The target was the single-stranded DNA-binding protein from Bacteroidales, or perhaps one domain of it; proteins of this family coat exposed single-stranded DNA.

Target sequence: MLSCEIIGFLGSDAKKTEKGCSFNVSHKYREKGTDKTLWVSCFLNYETKIMDFLKTGTPVYVNGDITISTYSRETGEVVPTVTMSVRKIELLPNKNKE

The binder was a 79-residue miniprotein.

Starting design: GRVEVSEANPYAVDAIVYDDNGRVISVGLMPPDVDDGAVELMVRRMAENLREENGVELSDADIRRMMDGMRELARRLRQ

The predicted pose of the binder on its target:
């Protein structure tokens, strides 16, 4: 089990699930001079008040265990998926004022 | 356990924690354009999780080195 700590941004509003919510977190990085995005599918399987604030663009810290899996598109393309079972989540300070 | 701020990845700010056998047990990732507050949060949470999950106690000096190293790497990547 690989424990990972990620700071990133939500790609869309979190979606309610039976036990909590799910959301995608973007981690931006550069590779060979090109900006790239790693998408991590996060599953939060407990209730927390932070869920009310998980909107598109929200900066978050997440900690949890990473699993890499695959799925097939309808075209037959196999796509890797990075998934996190979230253990801890925190909102980052939203200092966008000068 | 040992904590290193990775200087081998020129494209992201990260910190890698190894156990006594040299195995990676934790990785912290953040984009280079985060502010110092985000760096501090990441470092403090990694230290907390290492204690709770792995029994690893980082000294104040280790925490300072990790914080300073991640801030310096982020500054270089933004240039």
């Amino acid at each position: 089990m690989l424990s990972c700590e990620i700071i990133g941004f939500l790609g869309s509003d979190a979606k309610k699930t039976e036990k909590g919510c799910s959301f995608n977190v973007s981690h931006k990085y550069r590779e060979k001079g090109t900006d790239k995005t790693l998408w991590v599918s996060c599953f939060l399987n407990y209730e927390t008040k932070i869920m009310d604030f998980l909107k598109t663009g929200t900066p978050v810290y997440v900690n949890g265990d990473i699993t890499i899996s695959t799925y097939s598109r309808e075209t037959g393309e196999v796509v890797p998926t990075v998934t996190m079972s979230v253990r801890k989540i925190e909102l980052l300070p939203n200092k966008n004022k000068e | 356990g040992r904590v290193e701020v990775s200087e081998a990845n020129p494209y992201a700010v990260d910190a890698i924690v190894y156990d006594d056998n040299g195995r990676v047990i934790s990785v912290g990732l953040m984009p280079p354009d985060v502010d110092d507050g985000a760096v501090e949060l990441m470092v403090r949470r990694m230290a907390e999780n290492l204690r709770e999950e792995n029994g690893v106690e980082l000294s104040d000096a280790d925490i300072r080195r990790m914080m300073d190293g991640m801030r310096e790497l982020a500054r270089r990547l933004r240039q």

Both the structures and the effects of the sequence changes were computed, the latter inferred from how a structure prediction model judged each interface; nothing was measured. In the starting model, the binder lay against the target in two ways. Its third strand ran beside a target strand, with the backbones of binder Val27 and Leu29 hydrogen-bonded to target Ser3, Glu5 and Ile7. Its first helix covered the neighboring surface: Leu41, Met42 and Met46 supplied nonpolar contacts, Arg45 paired with target Glu90, Glu52 with Lys88 and Glu53 with Arg87, while Asn49 hydrogen-bonded to Glu5, Tyr61 and Lys88. Tyr11, on a binder loop, rested on target Glu31. Each step below was compared with the incumbent, the best design up to that point.

The first step combined Tyr11→Gly + Met30→Phe, which was predicted likely to disfavor complex formation, so the starting design remained the incumbent. Tyr11 had rested on target Glu31 and Met30, on strand 3, on target Ile7. The variant's own contacts could not be placed reliably. Glycine has no side chain to cover Glu31, which may have contributed, but the two mutations were not separated.

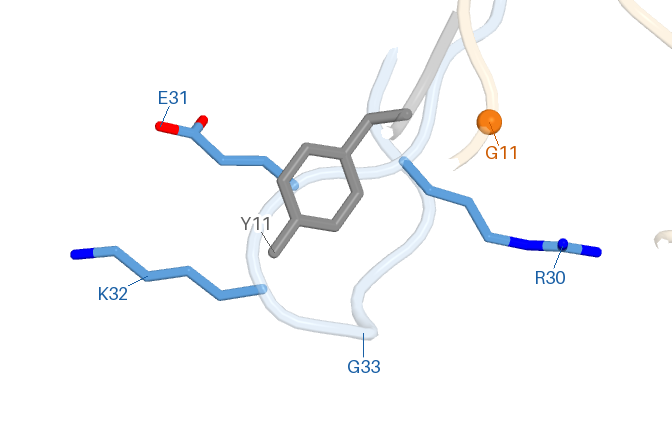
Tyr11→Gly, laid onto the earlier design's pose, with the old side chain in gray, the new residue in orange and target Arg30, Glu31, Lys32 and Gly33 in blue. Throughout, dashed lines are the polar contacts of just the one model drawn; a bond that most other predictions lack is treated as absent in the text.

The second step tried Tyr11→Trp + Val27→Ala + Met46→Ile. Together these substitutions were predicted to reduce affinity for the target, and the incumbent stood. Tyr11 had covered Glu31, Val27 had contributed backbone hydrogen bonds to Ser3 and Glu5, and Met46, on helix 1, had touched Glu5. With no dependable model of the new contacts, the cause stayed open; tryptophan is aromatic too, so aromaticity alone did not rescue position 11.

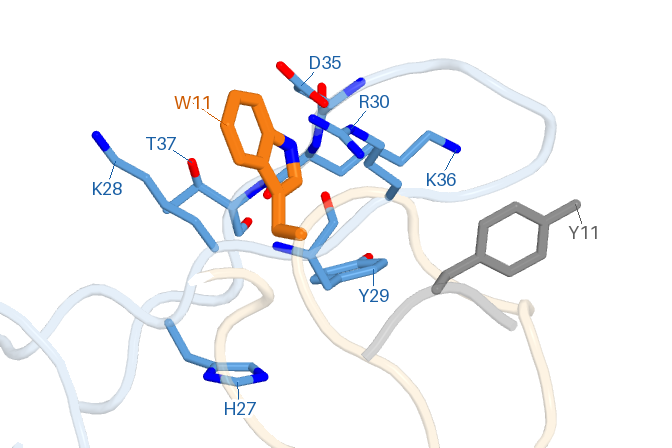
Tyr11→Trp, laid onto the earlier design's pose, near target residues including His27, Tyr29, Arg30 and Asp35.

For the third step's variant, Arg45→Gln + Glu48→Ile + Leu77→Phe, the predicted strength of binding shrank, and the incumbent was kept. Arg45 had lain against target Tyr61 and formed a salt bridge with Glu90. Glu48, one helical turn further on, was only marginally in contact with Lys88, and Leu77, on helix 2, only marginally with Arg30. Glutamine is uncharged, so loss of the Glu90 salt bridge was a plausible part of the decline, though the replacement contacts were uncertain.

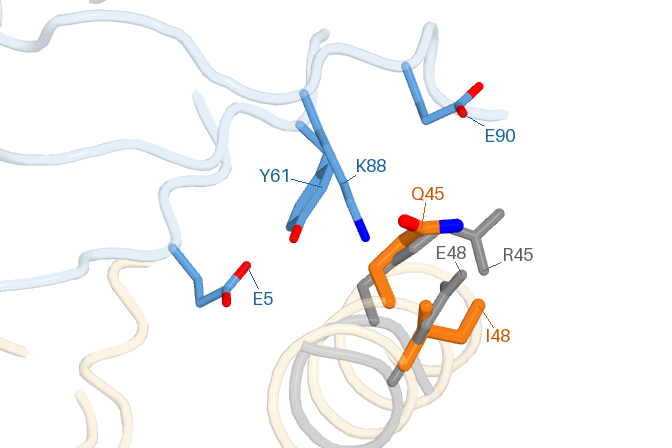
Arg45→Gln and Glu48→Ile on helix 1, with target Glu5, Tyr61, Lys88 and Glu90.

In the fourth step, our model estimated that Leu41→Ile + Leu77→Ile diminished binding, so neither mutation was carried forward. Leu41, on helix 1, had packed against target Tyr61, while Leu77 sat at the fringe near Arg30. Isoleucine is as greasy as leucine but branches differently, so shape rather than polarity may have mattered. The variant's contacts were not resolved well enough to test that idea.

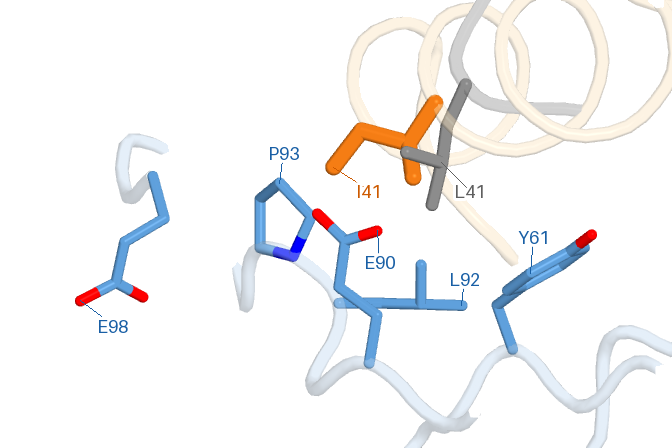
Leu41→Ile, near target Tyr61, Glu90, Leu92, Pro93 and Glu98.

The fifth step's entry was Pro31→Trp + Met42→Val + Asn49→Tyr, and its predicted verdict was an impaired binder; the incumbent held. Pro31 had packed on target Ile7, Met42 had spanned Glu5, Ile6 and Ile7, and Asn49 had hydrogen-bonded to Glu5, Tyr61 and Lys88. Tyrosine is much larger than asparagine and may not have fitted among those three partners. The variant had no trustworthy pose, and any of the three mutations could have done the damage.

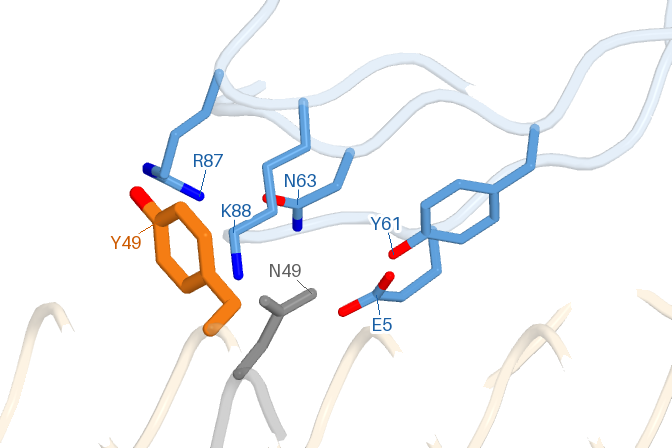
Asn49→Tyr, laid onto the earlier design's pose, among target Glu5, Tyr61, Asn63, Arg87 and Lys88.

The sixth step's Tyr11→Arg + Arg45→Thr variant was thought to leave the binder less able to bind the target, by prediction, and the incumbent survived again. Tyr11 had touched Glu31; Arg45 had packed on Tyr61 and paired with Glu90. Threonine carries no charge, so it could not replace that salt bridge, a likely contributor here. Placing a positive charge at position 11, near Glu31, did not compensate, although the modelled contacts were again unclear.

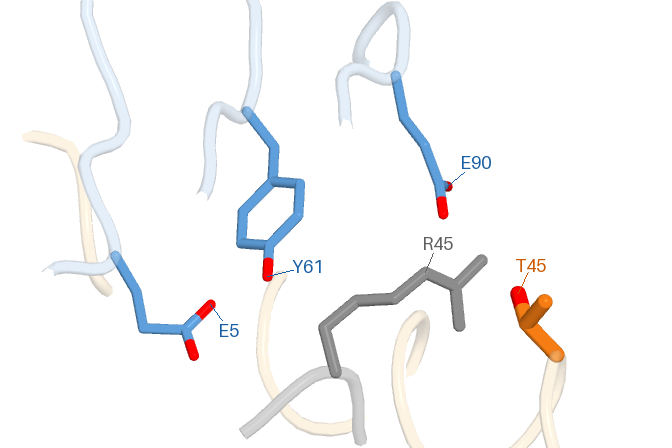
Arg45→Thr, laid onto the earlier design's pose, facing target Glu5, Tyr61 and Glu90.

The seventh step, Ala12→Ser + Val27→Phe, was predicted likely to favor complex formation, and both mutations entered the new incumbent. Residue 12, on strand 2, stayed at the edge of contact with target His27. At position 27 the backbone hydrogen bonds to Ser3 and Glu5 survived, while the new ring packed on target Leu2, Cys4 and Ile66. Tyr11 also gained a hydrogen bond to Arg30. The larger nonpolar side chain probably helped by covering these residues, but the serine's share was not isolated.

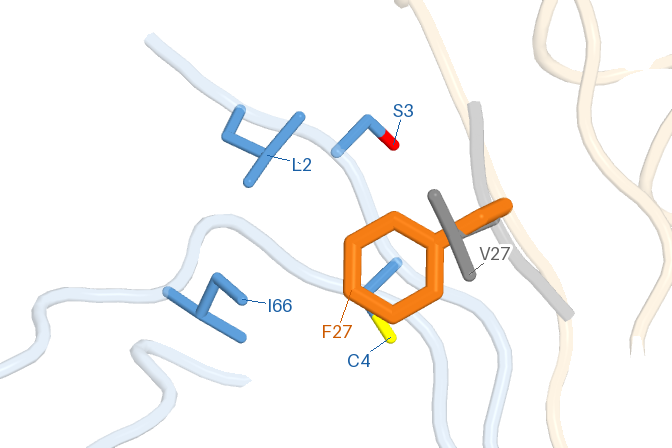
Val27→Phe on strand 3, with target Leu2, Ser3, Cys4 and Ile66.

In the eighth step, the Arg45→Ala + Glu48→Ser + Glu52→Lys substitution was predicted to reduce affinity for the target sharply, and the incumbent was retained. In that design Arg45 bridged to Glu90 and packed on Tyr61, while Glu48 and Glu52 both formed salt bridges with Lys88. The variant could not be posed with confidence. The mutations stripped away complementary charges and set a lysine where one had been paired with Lys88, so lost attraction and added repulsion offer a reasonable explanation.

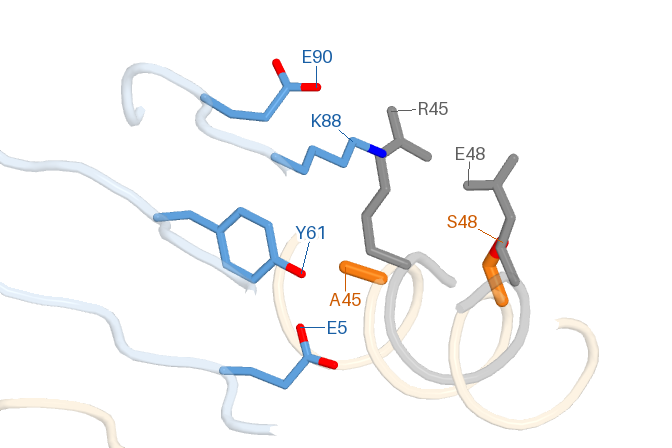
Arg45→Ala and Glu48→Ser, with target Glu5, Tyr61, Lys88 and Glu90.

For the ninth step's Arg45→Gln + Met46→Tyr variant, the predicted strength of binding shrank greatly, leaving the incumbent in place. Arg45 had held its salt bridge to Glu90 and its contact with Tyr61, and Met46 had packed on Glu5. Glutamine again removed the charge facing Glu90, which may have weakened the interface. The tyrosine's contribution could not be told apart, and no firm contacts were modelled for either newcomer.

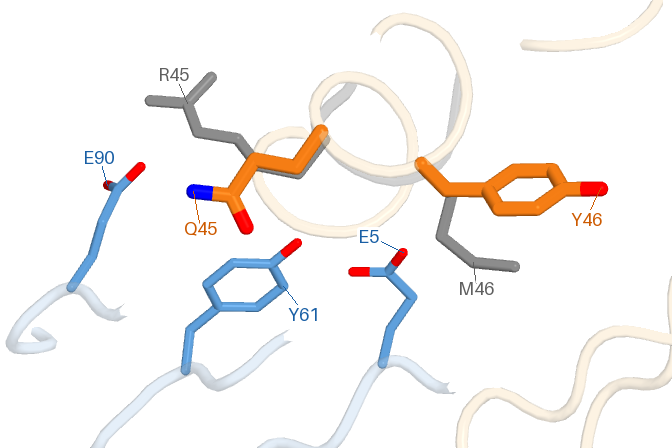
Arg45→Gln and Met46→Tyr, laid onto the earlier design's pose, with target Glu5, Tyr61 and Glu90.

In the tenth step, our model estimated that Leu29→Ile + Pro31→Asp boosted binding, and the pair was carried forward. Ile29 kept Leu29's backbone hydrogen bonds to Glu5 and Ile7 and its packing on His27. Asp31 exchanged proline's packing on Ile7 for a backbone hydrogen bond to that residue and packing on Phe9. Proline is poorly suited to backbone hydrogen bonding, so its removal may have helped extend the strand pairing. Nearby, Asp33 now packed on Phe9, and Val34 on Ile7 and Phe9.

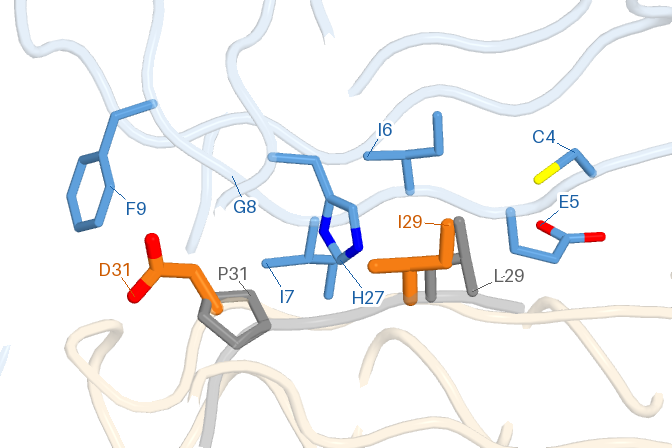
Leu29→Ile and Pro31→Asp on strand 3, beside target residues including Glu5, Ile7, Phe9 and His27.

The eleventh step's entry was Pro32→Val + Asp60→Glu, with a predicted verdict of impaired binder, and the incumbent stayed. Residue 32 lay on the loop after strand 3 and residue 60 on helix 2; neither had a steady target contact before or after. Binder Pro10 even gained packing on target Arg30. The contacts therefore do not explain the loss.

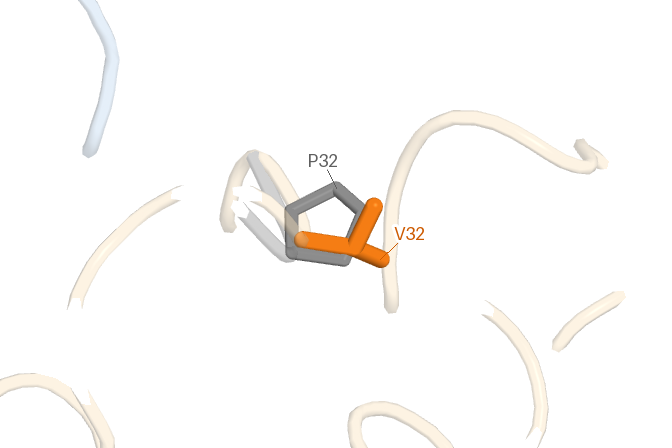
Pro32→Val on its loop, with no target residue close enough to be drawn.

The twelfth step's Asp14→Gln + Asp60→Glu variant was thought to leave the binder less able to bind the target, again by prediction, and was set aside. Residue 14, on strand 2, and residue 60 both lacked steady contacts with the target in either version. Once more the interface offered no explanation, and neither mutation could be blamed individually.

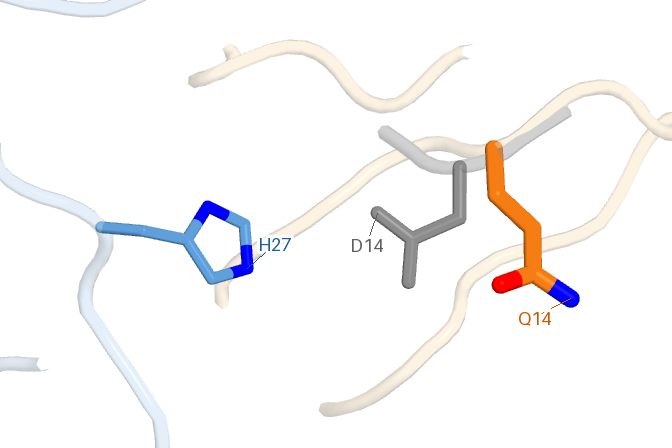
Asp14→Gln on strand 2, with target His27.

The thirteenth step, Asp14→Gln + Pro32→Val + Leu50→Ala, was predicted likely to favor complex formation strongly, and all three mutations joined the incumbent. None of these residues steadily touched the target, Leu50 on helix 1 included. The gains appeared elsewhere: Ile25 formed a backbone hydrogen bond to Ser3, Asp31 a salt bridge with Lys28, and Glu48 a salt bridge with Lys88, while Ala38 lost its packing on Ile7. An indirect effect through the binder's own fold seems possible. Gln14 and Val32 had each failed beside Glu60; here Glu60 was absent and Ala50 present, so which difference mattered remained unknown.

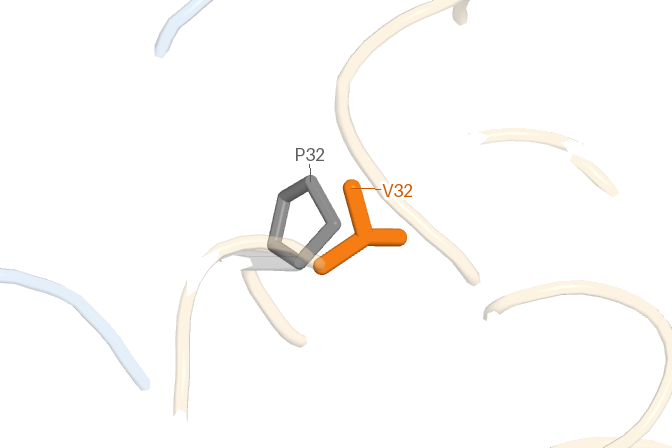
Pro32→Val in the triple variant, again with no target residue near enough to be drawn.

In the fourteenth step, the Ser26→Tyr + Gly28→Asp substitution was predicted to reduce affinity for the target severely, and the incumbent remained. Both residues sat on strand 3, where Ser26 was in marginal contact with Leu2, Ser3 and Glu5, and Gly28 with Glu5. Both mutations added bulk to small positions beside the target, which may have disturbed the strand pairing. No reliable pose was available to confirm it.

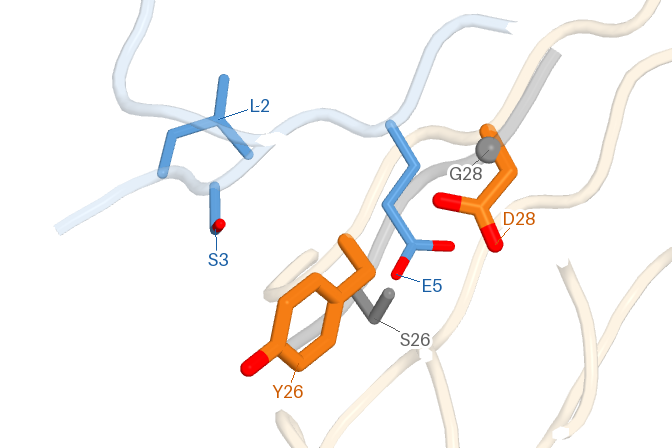
Ser26→Tyr and Gly28→Asp on strand 3, next to target Leu2, Ser3 and Glu5.

For the fifteenth step's variant, Ser26→His + Met46→Asn + Glu48→Asp, the predicted strength of binding shrank drastically, and the incumbent was kept. His26 actually gained packing on Ser3 and Glu5 and a hydrogen bond to Glu5. Against that, Asn46 kept only a faint contact with Glu5, Asp48 lost the salt bridge to Lys88, and Met42 no longer packed on Ile6. Aspartate has glutamate's charge but a shorter side chain, so insufficient reach may account for the lost salt bridge.

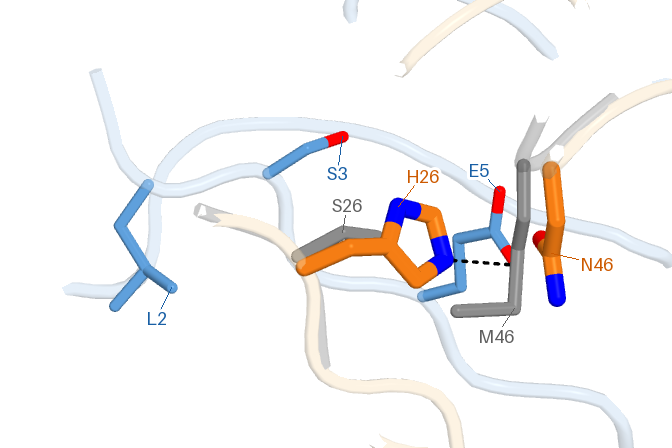
Ser26→His and Met46→Asn, with target Leu2, Ser3 and Glu5.

In the sixteenth step, our model estimated that Phe27→Trp + Gly28→Lys + Arg45→Tyr greatly diminished binding, so the incumbent was unchanged. Phe27 had held backbone hydrogen bonds to Ser3 and Glu5, Gly28 had skirted Glu5, and Arg45 had joined Tyr61 and Glu90. Tyrosine could still offer a ring to Tyr61 but not a positive charge to Glu90, a probable part of the loss. The new contacts were not confidently modelled, and the three effects remained entangled.

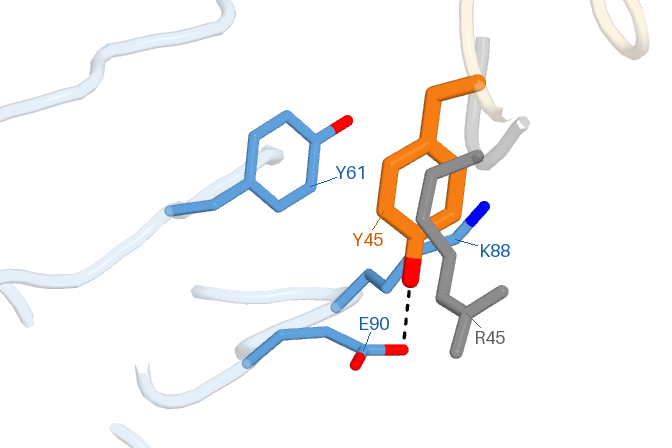
Arg45→Tyr on helix 1, with target Tyr61, Lys88 and Glu90.

The overall best was therefore the design from the thirteenth step, predicted to be far better than the start. It carried Ala12→Ser, Asp14→Gln, Val27→Phe, Leu29→Ile, Pro31→Asp, Pro32→Val and Leu50→Ala.

Final design: GRVEVSEANPYSVQAIVYDDNGRVISFGIMDVDVDDGAVELMVRRMAENAREENGVELSDADIRRMMDGMRELARRLRQ

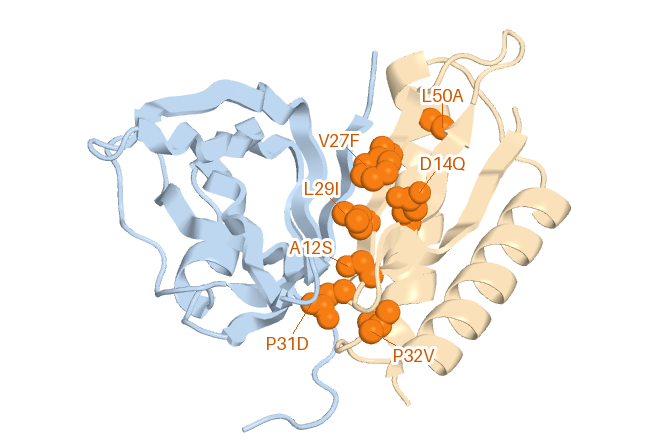
The whole final complex, with the target in pale blue, the binder in pale orange and the side chains changed from the start as orange spheres.

Taken together, the predictions favored a binder that met this target with a paired strand and a charged, partly nonpolar helix. Along strand 3, positions 25, 27, 29 and 31 made backbone hydrogen bonds to target Ser3, Glu5 and Ile7. Phenylalanine at 27, isoleucine at 29 and aspartate at 31 all arrived in improved designs, though always with companions. Small residues looked safest at 26 and 28, since every larger replacement there came in a failed combination. Beyond the strand, Val34 packed on Ile7, Phe9 and Leu92, but it was never varied.

On helix 1, the predictions favored arginine at 45, facing Glu90 and Tyr61: glutamine, threonine, alanine and tyrosine all appeared in losing variants. They likewise favored glutamates at 48 and 52 toward Lys88, with Glu53, untested, facing Arg87. Leucine at 41 and methionines at 42 and 46 supplied nonpolar contacts, and asparagine at 49 supplied polar ones; none of their replacements came in a successful design. Tyrosine at 11 ended up against Lys28, Tyr29, Arg30 and Asp35, and glycine, tryptophan and arginine there all accompanied losses.

The things to avoid, then, were discarding the helix charges that complement Glu90 and Lys88, adding bulk at 26 or 28, and assuming that residues away from the interface are harmless to change. Asp60→Glu appeared in two losing pairs without touching the target, whereas three other noncontacting mutations together accompanied a large predicted gain. Because most mutations were tested in groups, these are preferences to test one at a time, not settled rules.